# A nanobody against a HicB family antitoxin

An arginine sits on a helix of the target, a bacterial type II toxin-antitoxin HicB family antitoxin, with acidic and hydrophobic side chains nearby. Our binder, a nanobody, meets it there.

Target sequence: MADYVYTIALEREEDGGFHAFWLALKGCHAPGDTLEEAIANVREAIALYLERRVEDGEEIPQEALLFQPLRIAV

Starting nanobody: QVQLAETGGGLVQPGGARTLSCAASESNIKFYGMGWYRQAPGKPRELVAEILDGGAEIYGDSLKGRFTISRDNAANTVNLQMNNLAPEDTALYYCNAARRTGGGRRDYWGQGTQVTVSS

The two are predicted to dock like this:
Amino acid sequence: MADYVYTIALEREEDGGFHAFWLALKGCHAPGDTLEEAIANVREAIALYLERRVEDGEEIPQEALLFQPLRIAV
Amino acid sequence: QVQLAETGGGLVQPGGARTLSCAASESNIKFYGMGWYRQAPGKPRELVAEILDGGAEIYGDSLKGRFTISRDNAANTVNLQMNNLAPEDTALYYCNAARRTGGGRRDYWGQGTQVTVSS
Repeated sequence: MADYVYTIALEREEDGGFHAFWLALKGCHAPGDTLEEAIANVREAIALYLERRVEDGEEIPQEALLFQPLRIAV
Repeated sequence: QVQLAETGGGLVQPGGARTLSCAASESNIKFYGMGWYRQAPGKPRELVAEILDGGAEIYGDSLKGRFTISRDNAANTVNLQMNNLAPEDTALYYCNAARRTGGGRRDYWGQGTQVTVSS
């Protein structure tokens, strides 16, 4: 069993609820009524995707992100 | 255990749209991650889209946001809306149902429906 670490993005939706996005694969995302649900749902999708890629002997997504806060004077 | 039947294939002109539908029987799709795969001649089968019971969606990298998957647990169906179709989308499209068991992932497949994009 291998552990992988990936970064997700979370957005609050206009109607309430949350949406989680897997940053290493933009097509992978999940909703939830709570933050906890959105995280759990995207975790499940990531796990299934990785499991299939590993079984097929294919490369898994690599996270190559850098985050830089910018101060903007207005 | 689950049986899957695809409909909606056919000939489509470039730029066109089409909805594929997959009807499930012998089991309820709420117990499965449902999805669509495609295979063009001479190419390996590739993921198009997958949707889990909790609403998580996974799309293949090559789709550029043109395809949308949805599931209807009450009707026991899963649909794939395809927009702005191009010749490279020509393939045999398969419905898939998958669930995890204690021994790993188990997949069930439909027979496939052909989508052909040409003028």

No binder here has been made or tested; structures and binding effects alike are predictions. Numbering is sequential along each chain, with no antibody scheme.

That arginine is the target's Arg52, initially salt-bridged to the binder's Glu50 and Asp107. The binder's CDR2 loop lies against the target's Gly27 to Ala30 and the helix face bearing Ala45. Each round alters the parent sequence, the best design so far.

## Around the target's arginine

Problem: Gain, loss or no change from Asn96→Ile?

Solution: A predicted gain, and the replacement stays. Both side chains at this CDR3 position only graze the target's Arg52, so contacts do not explain it.

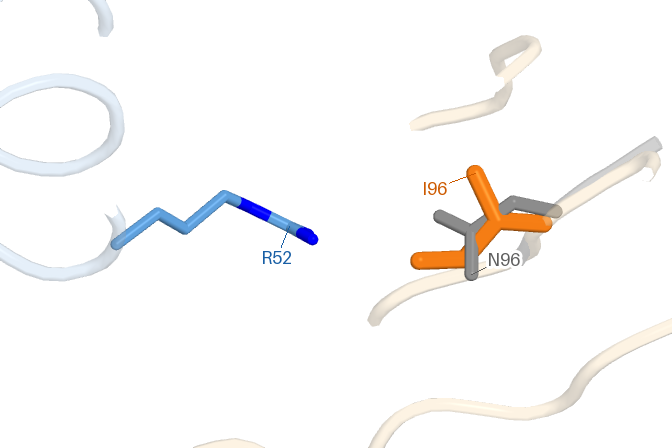
Asn96→Ile beside the target's Arg52, with the old side chain gray, the new one orange and target residues blue. Dashes in these pictures mark polar contacts in a single prediction; the text counts only contacts that most of the models share.

Problem: How does Glu50→Gln/Ile58→Met compare with the parent sequence?

Solution: It is predicted to bind better, and both CDR2 replacements are kept. Gln50 trades the salt bridge to the target's Arg52 for a hydrogen bond. Flexible Met58 keeps isoleucine's contacts with the target's Cys28 and Ala45 and reaches Leu48 too. The binder's Pro44 and Ile96 also settle against the target's Glu58 and Arg52, respectively. Broader packing may help, but neither replacement is tried alone.

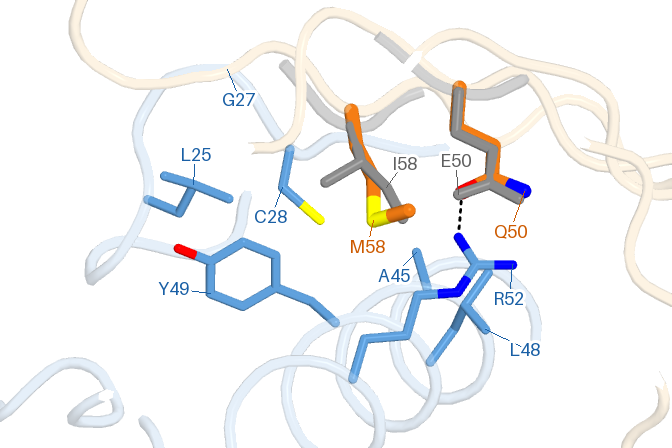
Glu50→Gln/Ile58→Met with the target's Cys28, Ala45, Leu48 and Arg52.

## CDR2 and the helix face

Problem: Suppose we introduce Asp53→Met/Gly55→Ala. What happens to binding?

Solution: It is expected to weaken sharply. In the parent, Asp53 sits near the target's like-charged Glu44, and Gly55 skims its Pro31. Removing repulsion sounds helpful, yet no reliable complex emerges. Perhaps the loop needs aspartate, or glycine's freedom, to hold its shape.

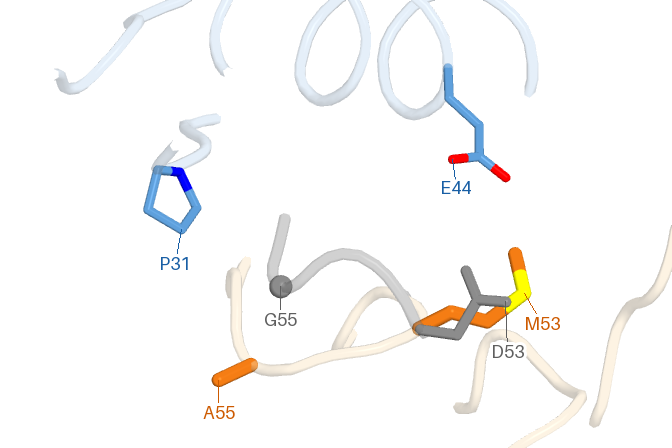
Asp53→Met/Gly55→Ala laid onto the parent's pose, near the target's Pro31 and Glu44.

Problem: True or false: Leu52→Glu binds less tightly than the parent sequence.

Solution: True, by a wide predicted margin. The binder's Leu52 rests on the target's Glu44 and Ala45; with glutamate, the placement becomes uncertain. Burying an acid beside another acid is a likely cause.

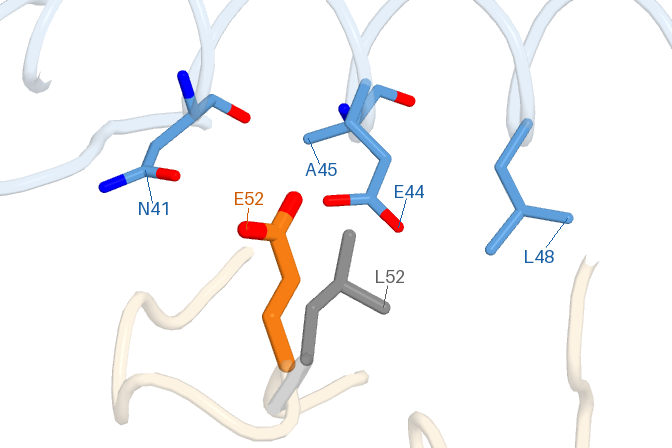
Leu52→Glu laid onto the parent's pose, facing the target's Glu44, Ala45 and Leu48.

## The loops along the rim

Problem: Gain, loss or no change from Asp53→Glu/Arg100→His?

Solution: A large predicted loss, with no dependable binding geometry. Position 53 stays acidic, while shorter, mostly neutral histidine is unlikely to reproduce Arg100's salt bridge from CDR3 to the target's Glu51. Either replacement could be responsible.

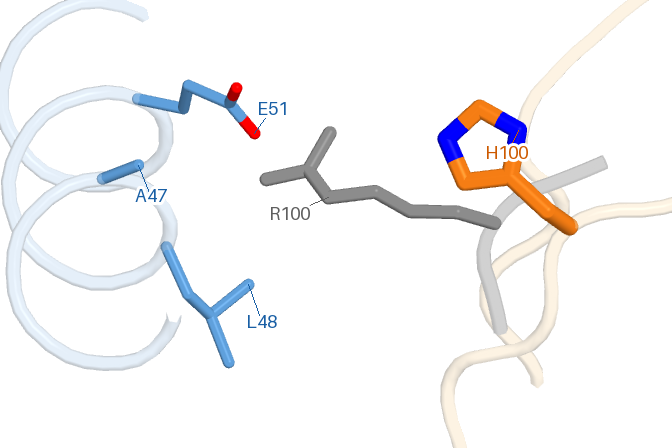
Arg100→His laid onto the parent's pose, near the target's Ala47, Leu48 and Glu51.

Problem: How does Gly54→Asp/Ala56→Tyr measure up against the parent sequence?

Solution: It falls far short in the prediction. The parent's Gly54 backbone hydrogen-bonds to the target's Asn41, and Ala56 nestles against its Ala30. The variant has no convincing placement, possibly because tyrosine crowds a space suited to a methyl group.

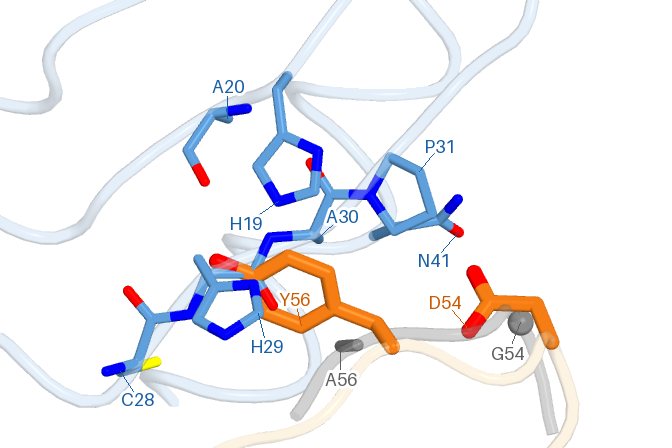
Gly54→Asp/Ala56→Tyr laid onto the parent's pose, by the target's Ala30, Pro31 and Asn41.

Problem: Suppose we make Gly54→Ser/Asp107→Ile. What follows?

Solution: Predicted binding drops steeply. Ser54 leans on the target's Asn41 in place of the backbone hydrogen bond. Ile107 finds no stable partner, giving up the salt bridge to the target's Arg52, though also an unfavorable approach to Glu55. The binder's Met58, Ile96 and Arg105 lose their respective contacts with the target's Leu48, Arg52 and Glu55. The missing salt bridge plausibly loosens the wider interface.

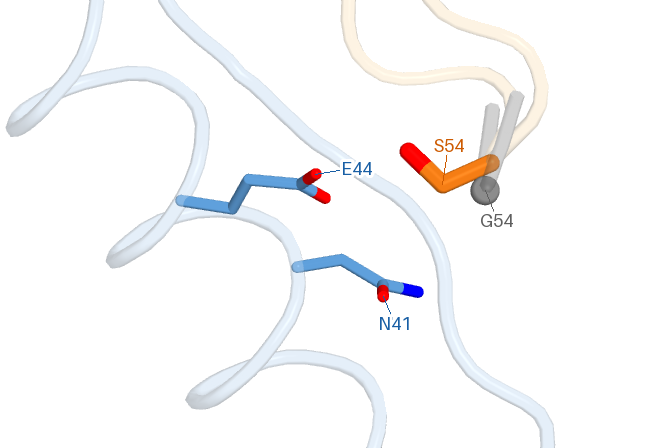
Gly54→Ser beside the target's Asn41 and Glu44.

Problem: True or false: Gly54→Gln/Ala98→Val binds less tightly than the parent sequence.

Solution: False; it is predicted to bind more tightly, and both are carried forward. Gln54 merely brushes the target's Pro31 and Asn41, so glycine's hydrogen bond appears dispensable. In CDR3, Ala98 hardly reached the target's Arg52, whereas Val98 packs against its Leu48. The binder's Tyr37 gains a hydrogen bond to that arginine as Ile96 withdraws. Covering exposed leucine may help, though the pair shares the credit.

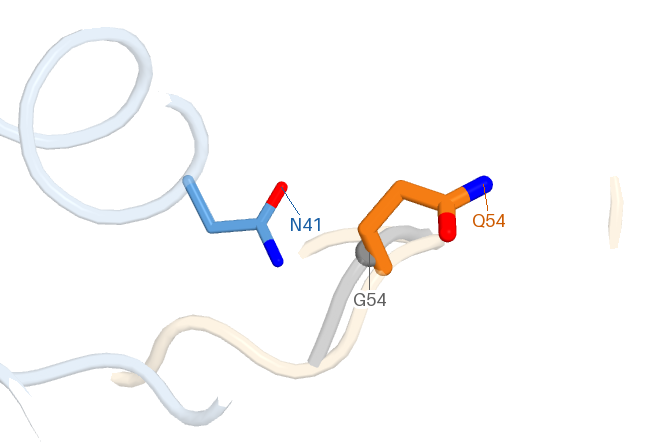
Gly54→Gln beside the target's Asn41.

## The hydrophobic patch and its neighbors

Problem: Gain, loss or no change from Leu52→Phe/Ile96→Asn?

Solution: A predicted gain, and the parent sequence takes both. Phe52 spans the target's Glu44, Ala45 and now Leu48. The restored Asn96 hydrogen-bonds to the target's Arg52, which isoleucine scarcely touched. The binder's Met58 adds the target's Tyr49, its Trp109 meets the target's Arg52, and its Asp107 no longer crowds the target's Glu55. Since isoleucine won earlier, the preference at 96 may depend on its surroundings, or phenylalanine may carry this pair.

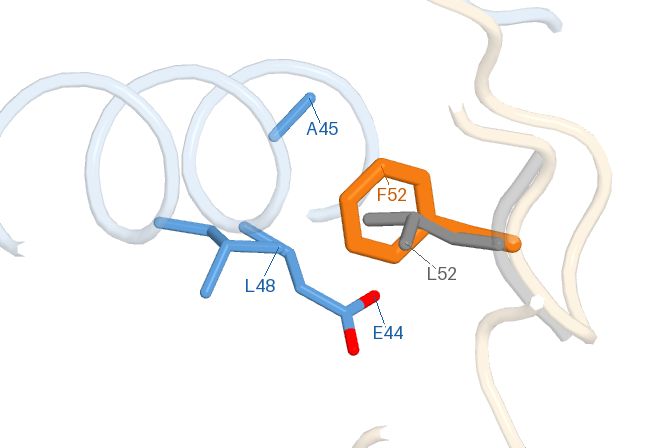
Leu52→Phe against the target's Glu44, Ala45 and Leu48.

Problem: Where does Phe52→Tyr/Met58→Phe stand relative to the parent sequence?

Solution: Far below it in predicted affinity. Tyr52 lets go of the target's Glu44. Phe58 reaches the target's Trp22 and Ile46 but abandons Leu48, as do the binder's Gln50 and Val98. The extra bulk may shift the binder, leaving that leucine less covered.

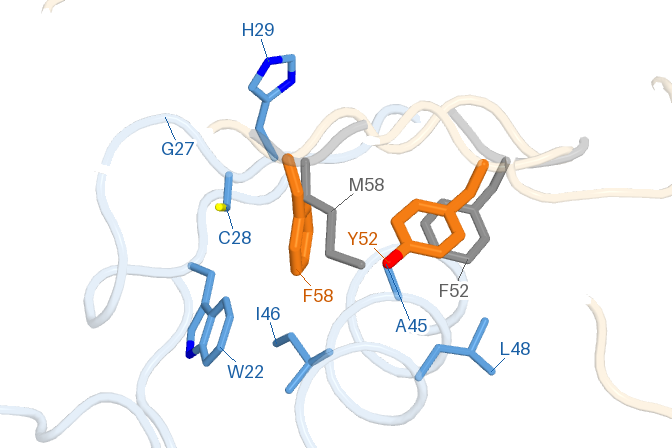
Phe52→Tyr/Met58→Phe among the target's Trp22, Cys28, Ala45, Ile46 and Leu48.

## The charges of CDR3

Problem: Suppose Arg100→Tyr/Asp107→Thr is introduced. How does binding respond?

Solution: It probably weakens greatly, and the modelled complex is unreliable. The parent's Arg100 and Asp107 pair with the target's Glu51 and Arg52, respectively. Neutral side chains can form neither salt bridge, which likely explains the drop.

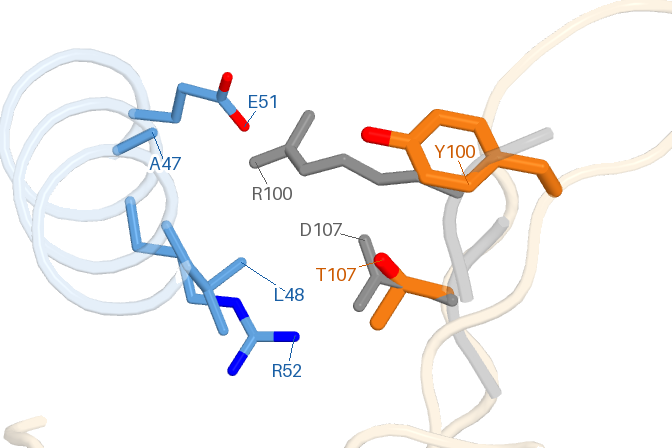
Arg100→Tyr/Asp107→Thr laid onto the parent's pose, near the target's Glu51 and Arg52.

## CDR2 between strand and helix

Problem: True or false: Phe52→Glu/Ala56→Gly binds less tightly than the parent sequence.

Solution: True; predicted binding is much weaker, with no settled pose. Glycine lacks the methyl that touches the target's Ala30, and a charge replaces the ring covering its Glu44, Ala45 and Leu48. Glutamate here already fared badly alone, so it may suffice.

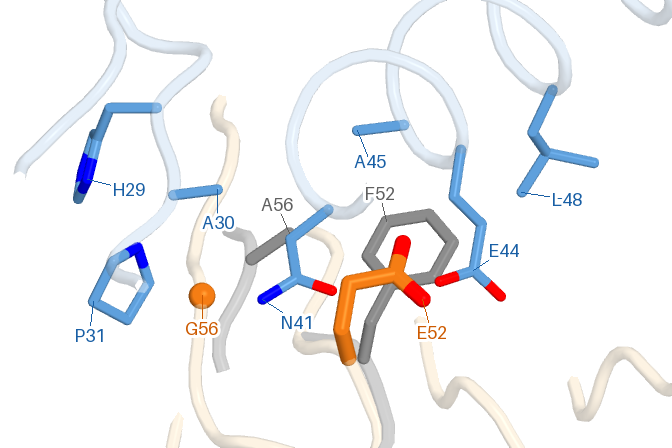
Phe52→Glu/Ala56→Gly laid onto the parent's pose, with the target's Ala30, Glu44, Ala45 and Leu48.

Problem: Gain, loss or no change from Glu57→Gln/Asn96→Arg?

Solution: A heavy predicted loss, leaving the binder's position unresolved. Glu57 lies against the target's His29 and pairs with it backbone to backbone, which glutamine could also do. Suspicion therefore leans toward Arg96, which puts a positive charge where asparagine hydrogen-bonds to the target's Arg52.

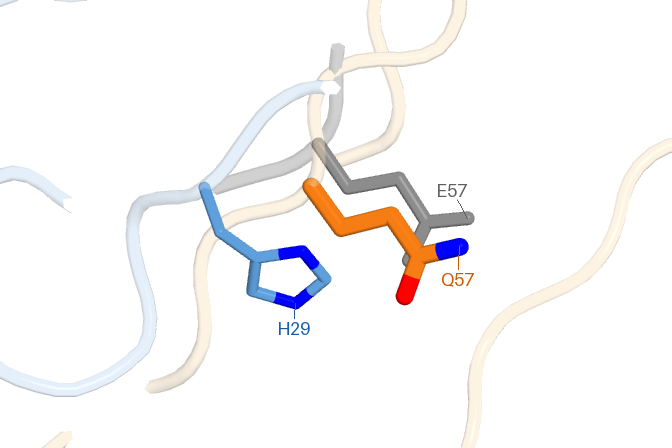
Glu57→Gln laid onto the parent's pose, beside the target's His29.

Problem: How does Asp53→Ala/Ala56→Pro compare with the parent sequence?

Solution: It is predicted to bind far worse. Ala53 removes the repulsion with the target's Glu44 and makes no lasting contact, while Pro56 keeps the target's Ala30 and adds Asn41. These contacts do not explain the loss; proline may strain the loop, or aspartate may support it.

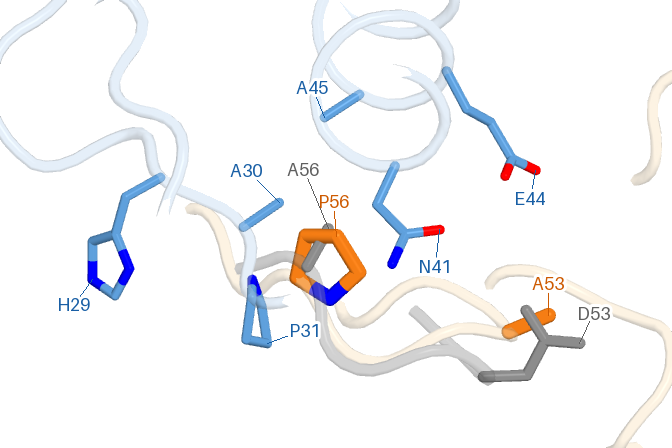
Asp53→Ala/Ala56→Pro near the target's Ala30, Asn41 and Glu44.

Problem: Suppose we try Phe52→Ala/Gly55→Ala. What should we expect?

Solution: Much weaker predicted binding, and no trustworthy arrangement of the chains. Alanine is probably too small to cover the target's Glu44, Ala45 and Leu48 as Phe52 does. Gly55 only skims the target's His29 and Pro31, so any cost there may lie in loop shape.

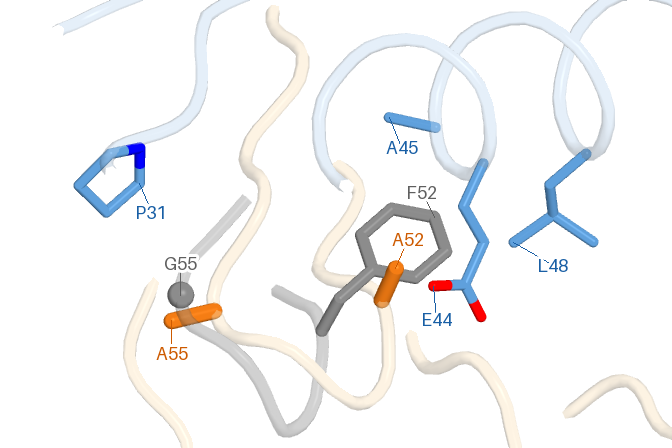
Phe52→Ala/Gly55→Ala laid onto the parent's pose, with the target's Pro31, Glu44, Ala45 and Leu48.

Problem: True or false: Gln54→Asn/Ala56→Tyr binds less tightly than the parent sequence.

Solution: True, and the computed loss is large, with no clear pose. Gln54 has only glancing contact with the target's Pro31 and Asn41, whereas Ala56 fits against its Ala30. Tyr56 again accompanies a steep drop, suggesting crowding, although position 54 changes both times.

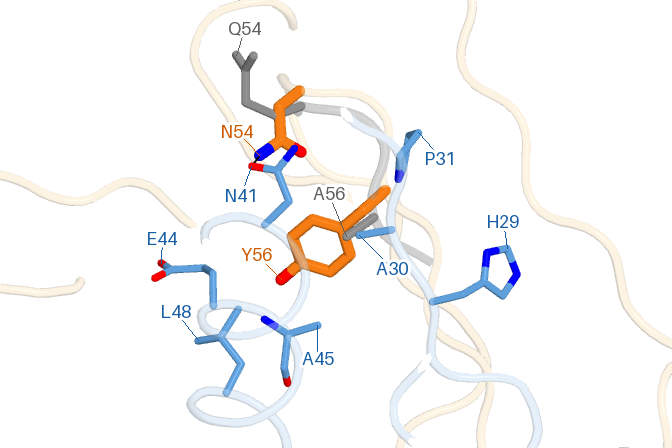
Gln54→Asn/Ala56→Tyr laid onto the parent's pose, by the target's Ala30, Pro31 and Asn41.

## What this target wants

The best design comes from round nine and carries Glu50→Gln/Leu52→Phe/Gly54→Gln/Ile58→Met/Ala98→Val, with Asn96 restored. Its interface is confidently modelled, and it is predicted to bind far better than the start.

Final nanobody: QVQLAETGGGLVQPGGARTLSCAASESNIKFYGMGWYRQAPGKPRELVAQIFDQGAEMYGDSLKGRFTISRDNAANTVNLQMNNLAPEDTALYYCNAVRRTGGGRRDYWGQGTQVTVSS

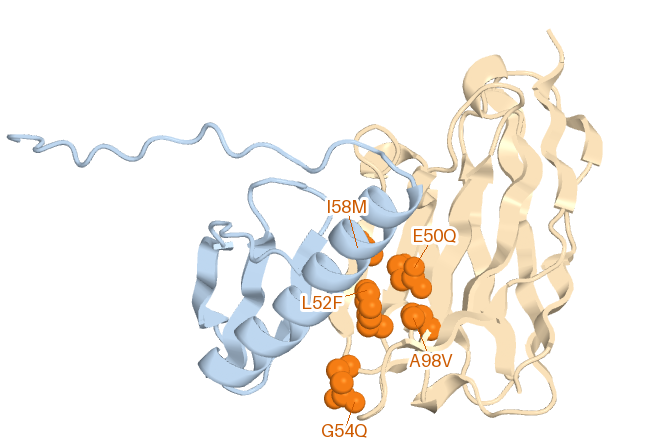
The whole final complex, with the target pale blue, the binder pale orange and side chains that differ from the start as orange spheres.

The predictions favor hydrophobic cover for the target's Ala45, Leu48 and Tyr49, shared among an aromatic Phe52, a flexible Met58 and a compact Val98. Around the target's Arg52, they favor hydrogen bonds from Tyr37, Gln50 and Asn96, packing from Trp109, and an acid at 107. The binder's Arg100 and Arg105 complement the target's Glu51, with Arg105 also reaching Glu55. Along the strand edge, binder residues 57 and 59 pair with the backbone of the target's His29 and Gly27, beside a small Ala56.

The clearest thing to avoid is an acid at binder position 52. More tentatively, since these replacements come in pairs, the predictions disfavor shrinking Phe52, enlarging both 52 and 58 further, putting arginine at 96, removing the CDR3 salt bridges, or disturbing Asp53, Gly55 and Ala56.